User: A proline sits in a loop beside a helix carrying acidic side chains and isoleucines. This is the site on my target, the pyocin activator protein PrtN from Acinetobacter, and the binder is a nanobody.

Target sequence: MLTDLTTSDYLFLKYRSVHIKLEDVVKEYYPNLNKENMLTRARQQRFPFTCFRIDESQKGAFFVNLHELAEVIDDIYRIQYSIFQNKVQKAIKAS

Starting design: QVQLQESGGGLVQPGGSLRLSCAASGTGSIVYSPGWYRQAPGKERELVASIFSSGYTNYAESVEGRFTISRDNVKNTLYLQMNSLKPEDTAMYYCRDRLGGSWGQGTQVTVSS

This is the structural model for those sequences.
Amino acid sequence: MLTDLTTSDYLFLKYRSVHIKLEDVVKEYYPNLNKENMLTRARQQRFPFTCFRIDESQKGAFFVNLHELAEVIDDIYRIQYSIFQNKVQKAIKAS
Amino acid sequence: QVQLQESGGGLVQPGGSLRLSCAASGTGSIVYSPGWYRQAPGKERELVASIFSSGYTNYAESVEGRFTISRDNVKNTLYLQMNSLKPEDTAMYYCRDRLGGSWGQGTQVTVSS
Repeated sequence: MLTDLTTSDYLFLKYRSVHIKLEDVVKEYYPNLNKENMLTRARQQRFPFTCFRIDESQKGAFFVNLHELAEVIDDIYRIQYSIFQNKVQKAIKAS
Repeated sequence: QVQLQESGGGLVQPGGSLRLSCAASGTGSIVYSPGWYRQAPGKERELVASIFSSGYTNYAESVEGRFTISRDNVKNTLYLQMNSLKPEDTAMYYCRDRLGGSWGQGTQVTVSS
């Protein structure tokens, strides 16, 4: 019996970890963001997902939780879909 | 085009409770990915609670078990229930679309000890 893959399932197949290095997420979804700006954004909590360190030193890598990342991706789609639907409704009314 | 307005802050004793509200308004569909943030004097803003369209919630470690985020999609209102308040919870609290948007004025929470 086939079941639909969730975004979380897809991300697990891709990253093979429940906590993903932030740099790997950024390479995929923020390709123009350099490392210095990535770290600054993470420290200032300017990503839409939680960034945390396992090693509490300032030099420790940041990580992102797989399930929260999946939720963020799904919310981005839902919001963009709502914007698209509003544009379609305005186009219909303007006709 | 979501516009967010915070309210419900105040002065409270340690161990007390407050409920913050965030009224969402705008033209068209009101769809956003909200979070509660706070900023204590001399510190960076931090994300303290998030709620997603699926109903999934996430909390900063410092508030987990004490704070509860919720939303009422009929009223277009986001809530933060804050229980067992501590002096270290003293901060200006903001609601914001985690995917962007401007910061509002915030609502001050002061926990006096």

How do the two meet?

Model: The structures and all changes in binding described here come from computation, not experiment. Numbering runs sequentially along each chain, without an antibody scheme.

That proline is the target's P48. In the binder's CDR3 loop, R98 rests on it, hydrogen-bonds to its backbone and forms a salt bridge with target D75, while L99 lies against target P48, I76 and I79. CDR1 reaches target D75 and I79, and CDR2 covers the acidic stretch of E68, E71 and D75.

User: Take G to I at position 28, in CDR1. The glycine only grazes target N86.

Model: The substitution is predicted to impair binding, so the starting design stays. The mutant has no reliable placement on the target, which leaves the cause unclear.

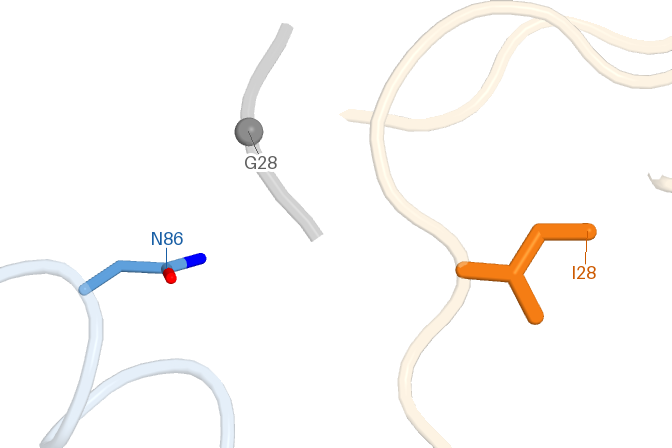
G to I at position 28 near target N86, overlaid on the earlier pose, with the old side chain gray, the new one orange and target residues blue. Throughout, dashed lines are the polar contacts of just the one model drawn; the discussion ignores those that don't recur across predictions.

User: What about F to M at position 52, in CDR2? The ring lies across target E68, E71, V72 and D75.

Model: This is predicted to destabilize the complex severely, and F52 stays. How the mutant would sit is uncertain, but the starting arrangement may depend on the ring's broad surface.

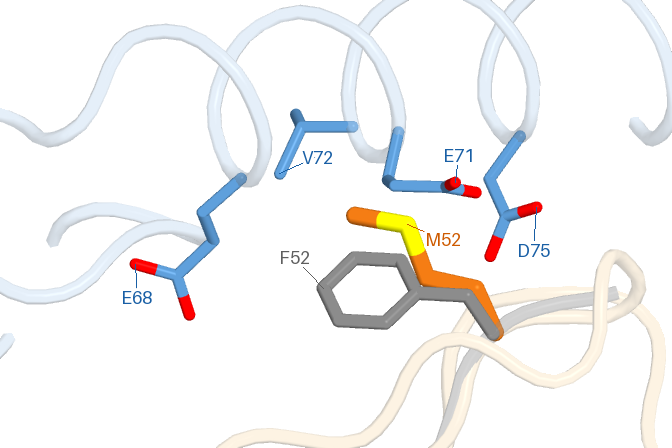
F to M at position 52, overlaid on the earlier pose, with target E68, E71, V72 and D75.

User: Now combine V to I at position 31, F to A at position 52 and L to N at position 99. V31 touches target I79, F52 the acidic stretch, and L99 the proline and isoleucines.

Model: Together they are predicted to impair binding, and none is kept. No dependable structure emerges. Losing nonpolar surface at positions 52 and 99 is a plausible cause, though the effects cannot be separated.

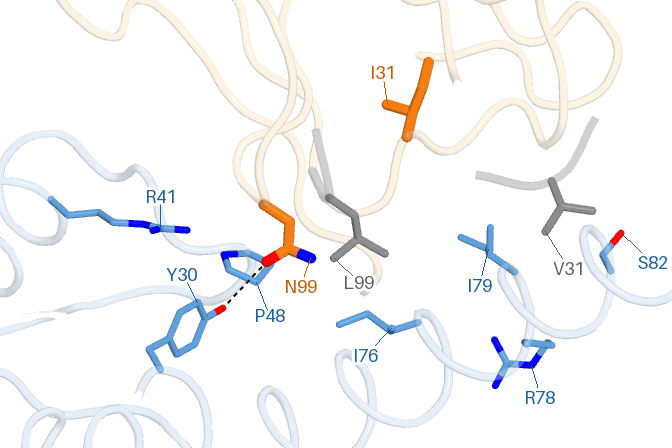
L to N at position 99 and V to I at position 31, with target residues including P48, I76 and I79.

User: And I to T at position 30, F to M at position 52 and G to R at position 100? Only F52, on the acidic stretch, has steady target contacts.

Model: The trio is predicted to improve binding and becomes the best design so far. The binder shifts, putting M52 against target H67 and E68. Binder Y32 gains target D75 and I79, binder V31 loses I79, and binder S33 trades its hydrogen bond to D75 for one to the P48 backbone. T30 and R100 make no lasting contact. Since M52 alone fares badly, one or both probably help favor the new arrangement.

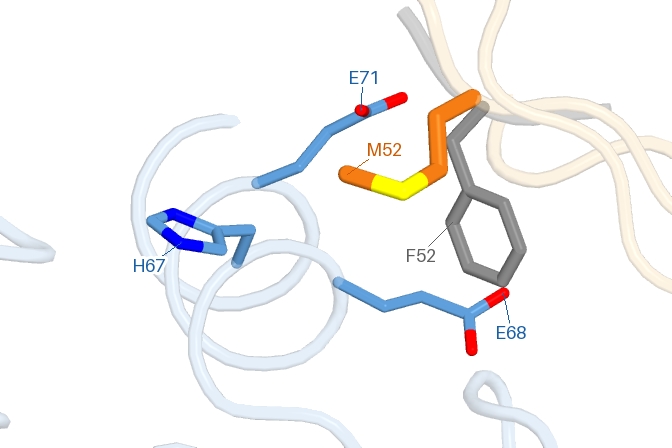
F to M at position 52, with the old binder overlaid on the new pose, beside target H67, E68 and E71.

User: From there, what does N to K at position 58 do? This CDR2 asparagine now just brushes target T50 and E68.

Model: It is predicted to impair binding greatly, so N58 remains. The mutant cannot be placed with confidence. Lysine may be too long here, despite the nearby negative charge.

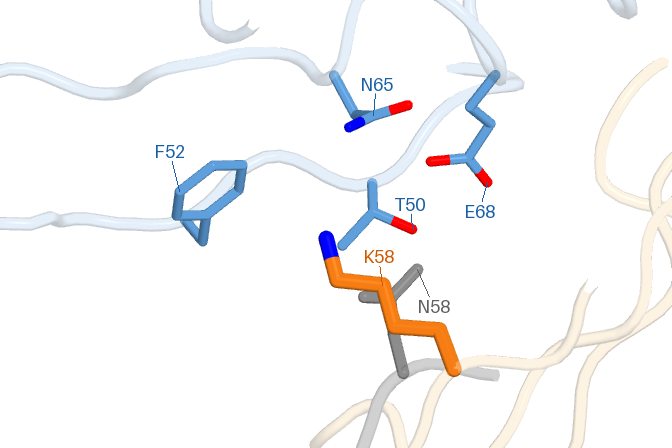
N to K at position 58, with the target's T50, F52, N65 and E68.

User: Consider R to V at position 98. The arginine now lies on target P48 and F49, hydrogen-bonds to T50 and forms a salt bridge with E68.

Model: Valine is predicted to destabilize the complex markedly and is dropped. Its position is uncertain, but a short nonpolar side chain presumably cannot replace arginine's reach and hydrogen bonds.

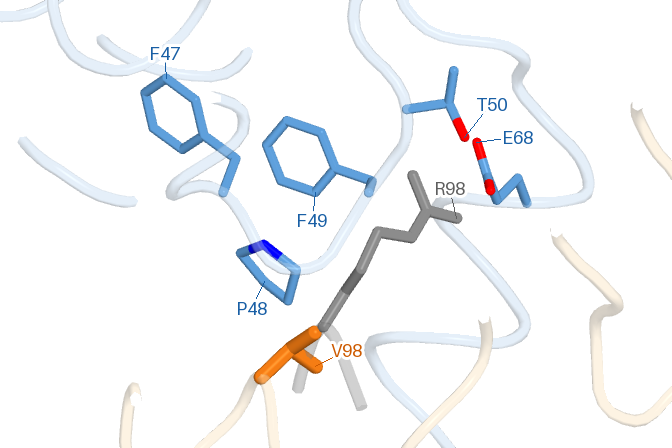
R to V at position 98, with target F47, P48, F49, T50 and E68.

User: How about Y to R at position 56? This CDR2 tyrosine currently has no steady partner.

Model: Predicted binding is essentially unchanged, and Y56 stays. R56 forms a salt bridge with target E68, as does binder E44 with target R43, but contacts with target H67 and F49 disappear. The gains and losses may cancel.

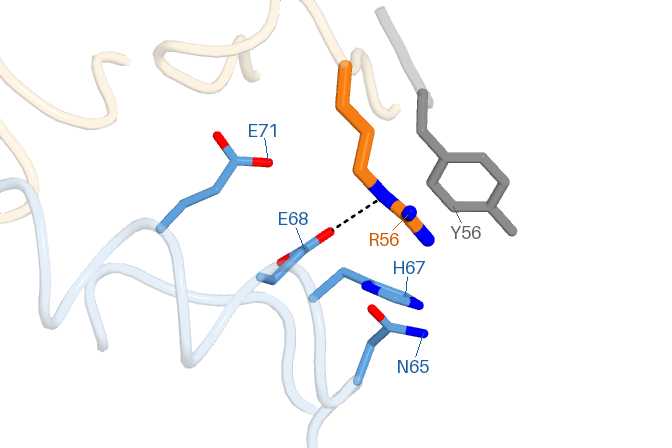
Y to R at position 56, with target N65, H67, E68 and E71.

User: What of L to F at position 99? The leucine nestles among target P48, D75, I76 and I79.

Model: Phenylalanine is predicted to impair binding sharply, so leucine stays. There is no trustworthy structure to inspect, but a rigid ring may fit poorly where a smaller, branched side chain sits.

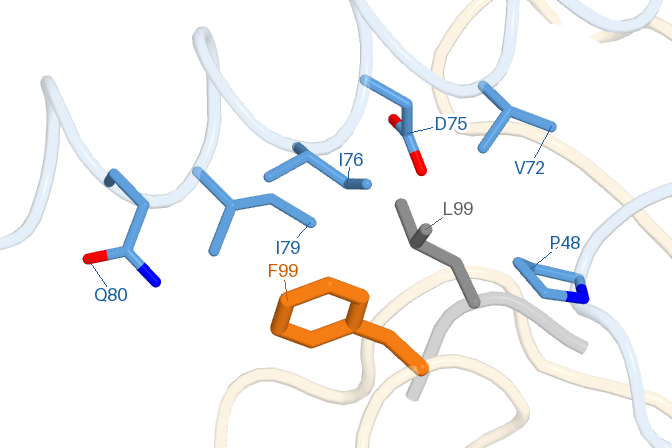
L to F at position 99, with target residues including P48, I76 and I79.

User: And P to A at position 34, in CDR1? This proline makes no steady contact with the target.

Model: Alanine is predicted to stabilize the complex and is carried forward. It has no steady contact either, but binder Y32 gains target R78, while binder S53 and S54 hydrogen-bond to target D75 and E71, respectively. Some contacts with target H67, Q45 and F49 are lost. Removing proline's backbone constraint may let the neighboring loops settle.

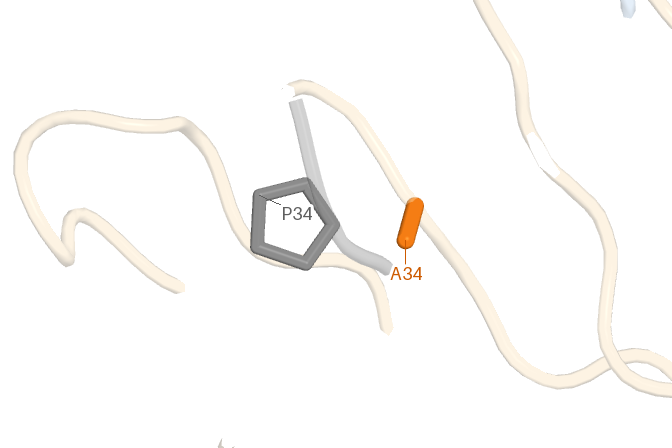
P to A at position 34, with no target residue close enough to draw.

User: What does G to I at position 28 do in this background? The glycine now skims target S82.

Model: Here it is predicted to improve binding, giving the best design so far. I28 rests against target S82 and I83. The same substitution is unfavorable in the starting design, so the intervening changes probably bring this nonpolar contact within reach.

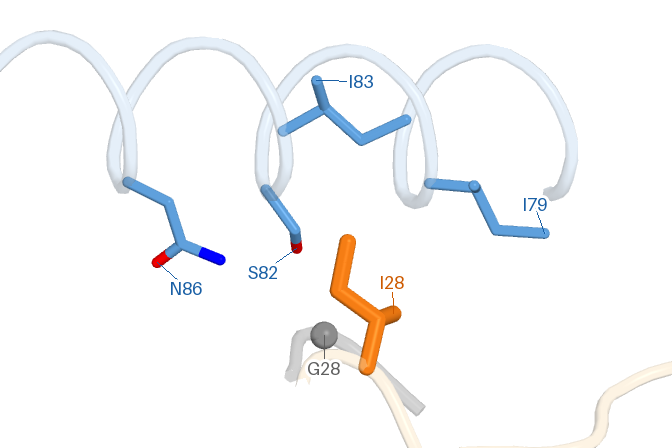
G to I at position 28, with target I79, S82, I83 and N86.

User: Try R to A at position 96 with L to H at position 99. Binder R96 lies against target R46 and bonds to its backbone, despite their like charges. L99 touches target P48, V72, D75, I76 and I79.

Model: The pair is predicted to destabilize the complex heavily, and neither is kept. The mutant's placement is unresolved. Any relief of repulsion may be outweighed by the lost hydrogen bond, a polar ring in a largely nonpolar patch, or both.

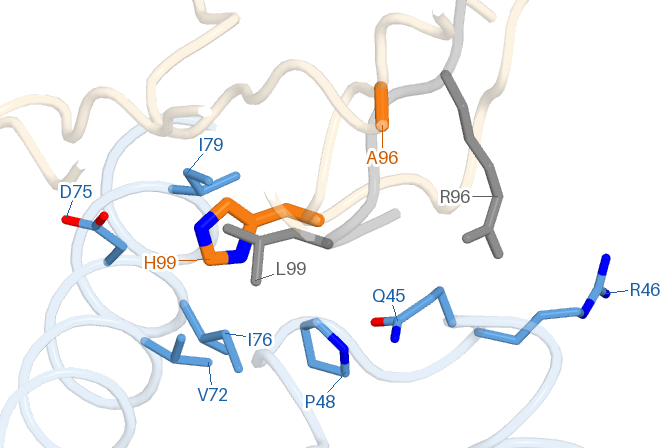
R to A at position 96 and L to H at position 99, with target residues including R46, P48 and I76.

User: What about L to W at position 99 alone, in that same patch?

Model: Tryptophan is predicted to impair binding severely, and L99 stays. Again no reliable arrangement appears. Taken with phenylalanine, this suggests that size and shape matter here as well as hydrophobicity.

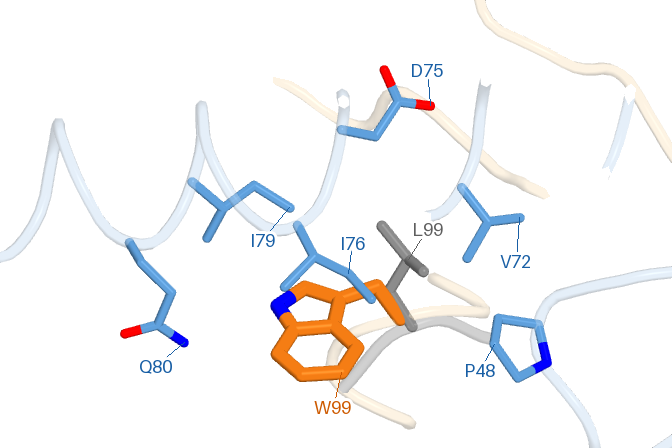
L to W at position 99, with target residues including P48, V72, I76 and I79.

User: Suppose S to F at position 33 comes with M to F at position 52. S33 bonds to the target's P48 backbone, and M52 lies on target E68 and E71.

Model: These are predicted to destabilize the complex greatly and are discarded. The binder moves, with F33 on target D75 and I79 and F52 regaining its original contacts. Binder Y32 loses target D75, R78 and I79. F33 may be displacing it, though neither substitution is isolated.

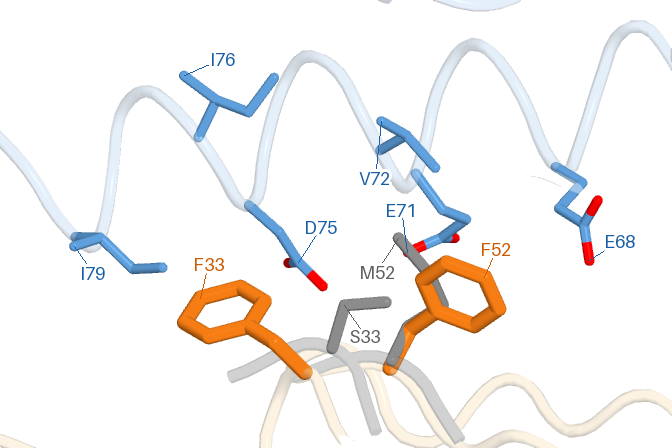
S to F at position 33 and M to F at position 52, with the old binder overlaid on the new pose, near target E68, E71, D75 and I79.

User: And S to A at position 29 with Y to S at position 56? S29, in CDR1, has no steady contact, while Y56 now leans on target E68.

Model: This combination is predicted to improve binding, and both are carried forward. Neither new residue holds a target contact. Binder N58 gains a hydrogen bond to target T50, while the binder's S53 backbone loses one to target E71. A smaller residue at position 56 might let N58 approach, but the credit cannot be assigned.

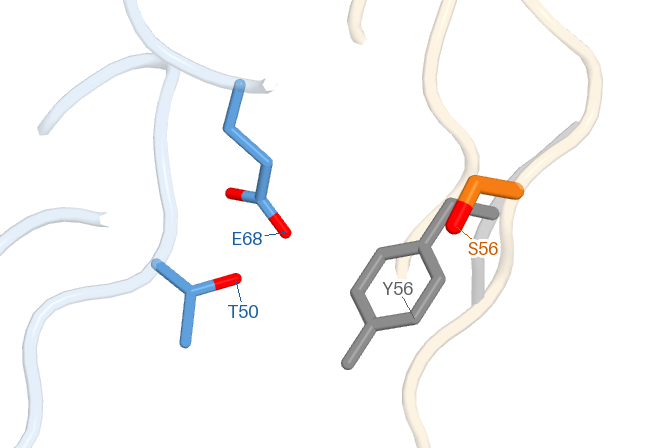
Y to S at position 56, with target T50 and E68.

User: How does R to H at position 98 fare? The arginine now bonds to the backbones of target Q45 and F47 and rests on P48.

Model: Histidine is predicted to impair binding strongly, so R98 remains. H98 still touches P48 but makes neither hydrogen bond, and binder S33, Y37 and L47 also lose contacts with that loop. Histidine is probably too short to reach those backbone oxygens.

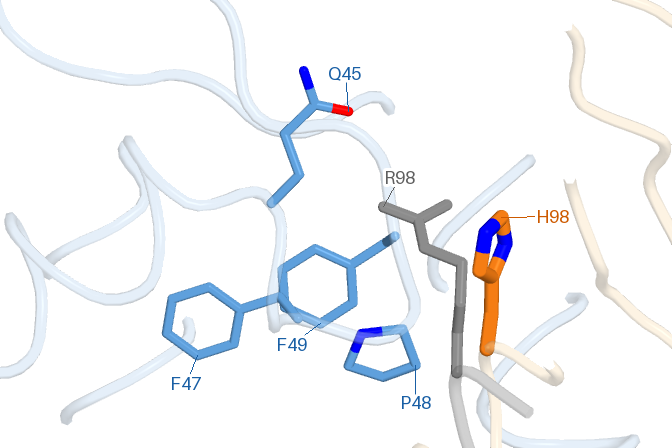
R to H at position 98, with target Q45, F47, P48 and F49.

User: What about M to H at position 52, where methionine lies along target E68 and E71?

Model: It is predicted to destabilize the complex substantially, and M52 stays. H52 touches and hydrogen-bonds to E68 but no longer meets E71. In this arrangement, flexible packing along both glutamates may be worth more than a polar bond.

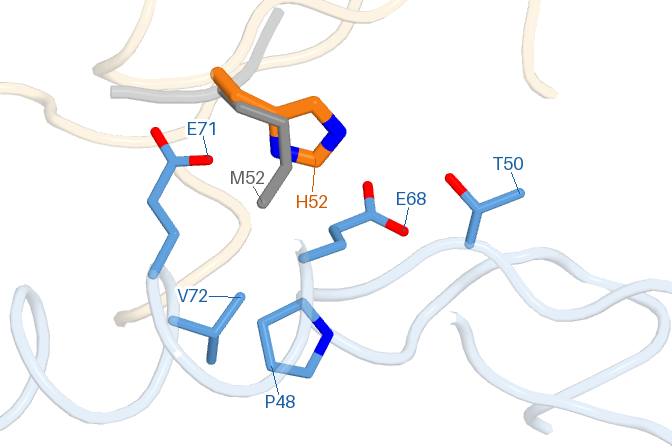
M to H at position 52, with target P48, T50, E68, E71 and V72.

User: Take I to G at position 28, A to S at position 29 and Y to F at position 32. I28 touches target S82 and I83, A29 has no steady partner, and Y32 covers target D75, R78 and I79.

Model: The set is predicted to impair binding greatly and is not kept. G28 and S29 hold no contacts, and F32 retains D75 and I79 but loses R78. Hydrogen bonds from binder N58 to target T50 and binder R98 to target Q45 also vanish. Several losses probably add up.

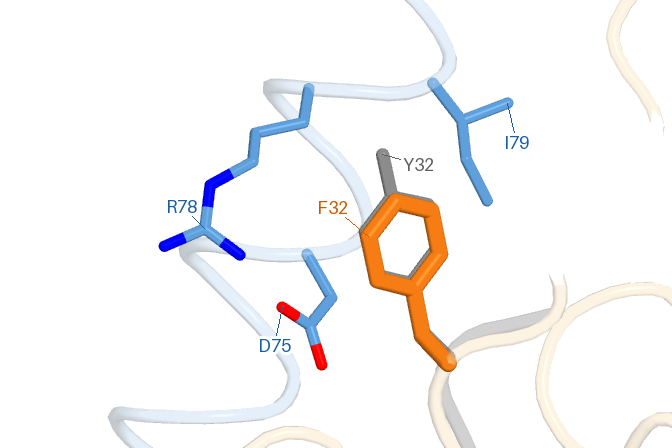
Y to F at position 32 in the triple mutant, with target D75, R78 and I79.

User: And Y to F at position 32 by itself, starting from those same tyrosine contacts?

Model: Alone it is predicted to impair binding, though less drastically, so Y32 stays. F32 still touches target D75, R78 and I79, so the contacts do not explain the result. Tyrosine's hydroxyl may suit the charged surroundings. The triple mutant's larger loss suggests that reverting positions 28 and 29 has its own cost.

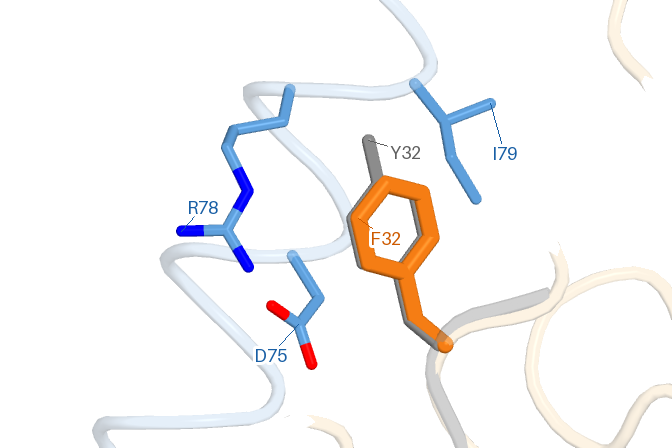
Y to F at position 32 alone, with target D75, R78 and I79.

User: Which design is best overall?

Model: The one carrying I28, A29, T30, A34, M52, S56 and R100. Together these substitutions are predicted to improve binding greatly over the start, and the interface is modelled with confidence.

Final design: QVQLQESGGGLVQPGGSLRLSCAASGTIATVYSAGWYRQAPGKERELVASIMSSGSTNYAESVEGRFTISRDNVKNTLYLQMNSLKPEDTAMYYCRDRLRGSWGQGTQVTVSS

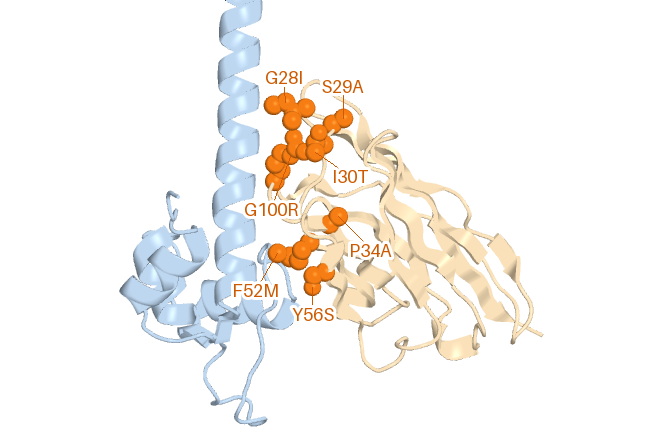
The whole final complex, with the target pale blue, the binder pale orange and side chains that differ from the start as orange spheres.

User: What does this target want from a binder?

Model: At the target's proline loop, the predictions favor hydrogen bonds to the backbone, supplied by binder R98, S33, Y37 and R96, with N58 bonding to target T50. Between that loop and the helix, they favor leucine at position 99.

Along the helix, they favor binder Y32 over target D75, R78 and I79, and a nonpolar I28 against target S82 and I83. The acidic stretch takes a flexible M52 and the small hydrogen-bonding S53 and S54. Both I28 and M52 are favored only alongside other substitutions.

The predictions argue against aromatic rings at position 99, shorter side chains at 98, lysine at 58, histidine at 52 and removing the hydroxyl at 32. Adding positive charge at 56 or 58 brings no predicted gain, so fit appears to matter more there than matching the target's charge.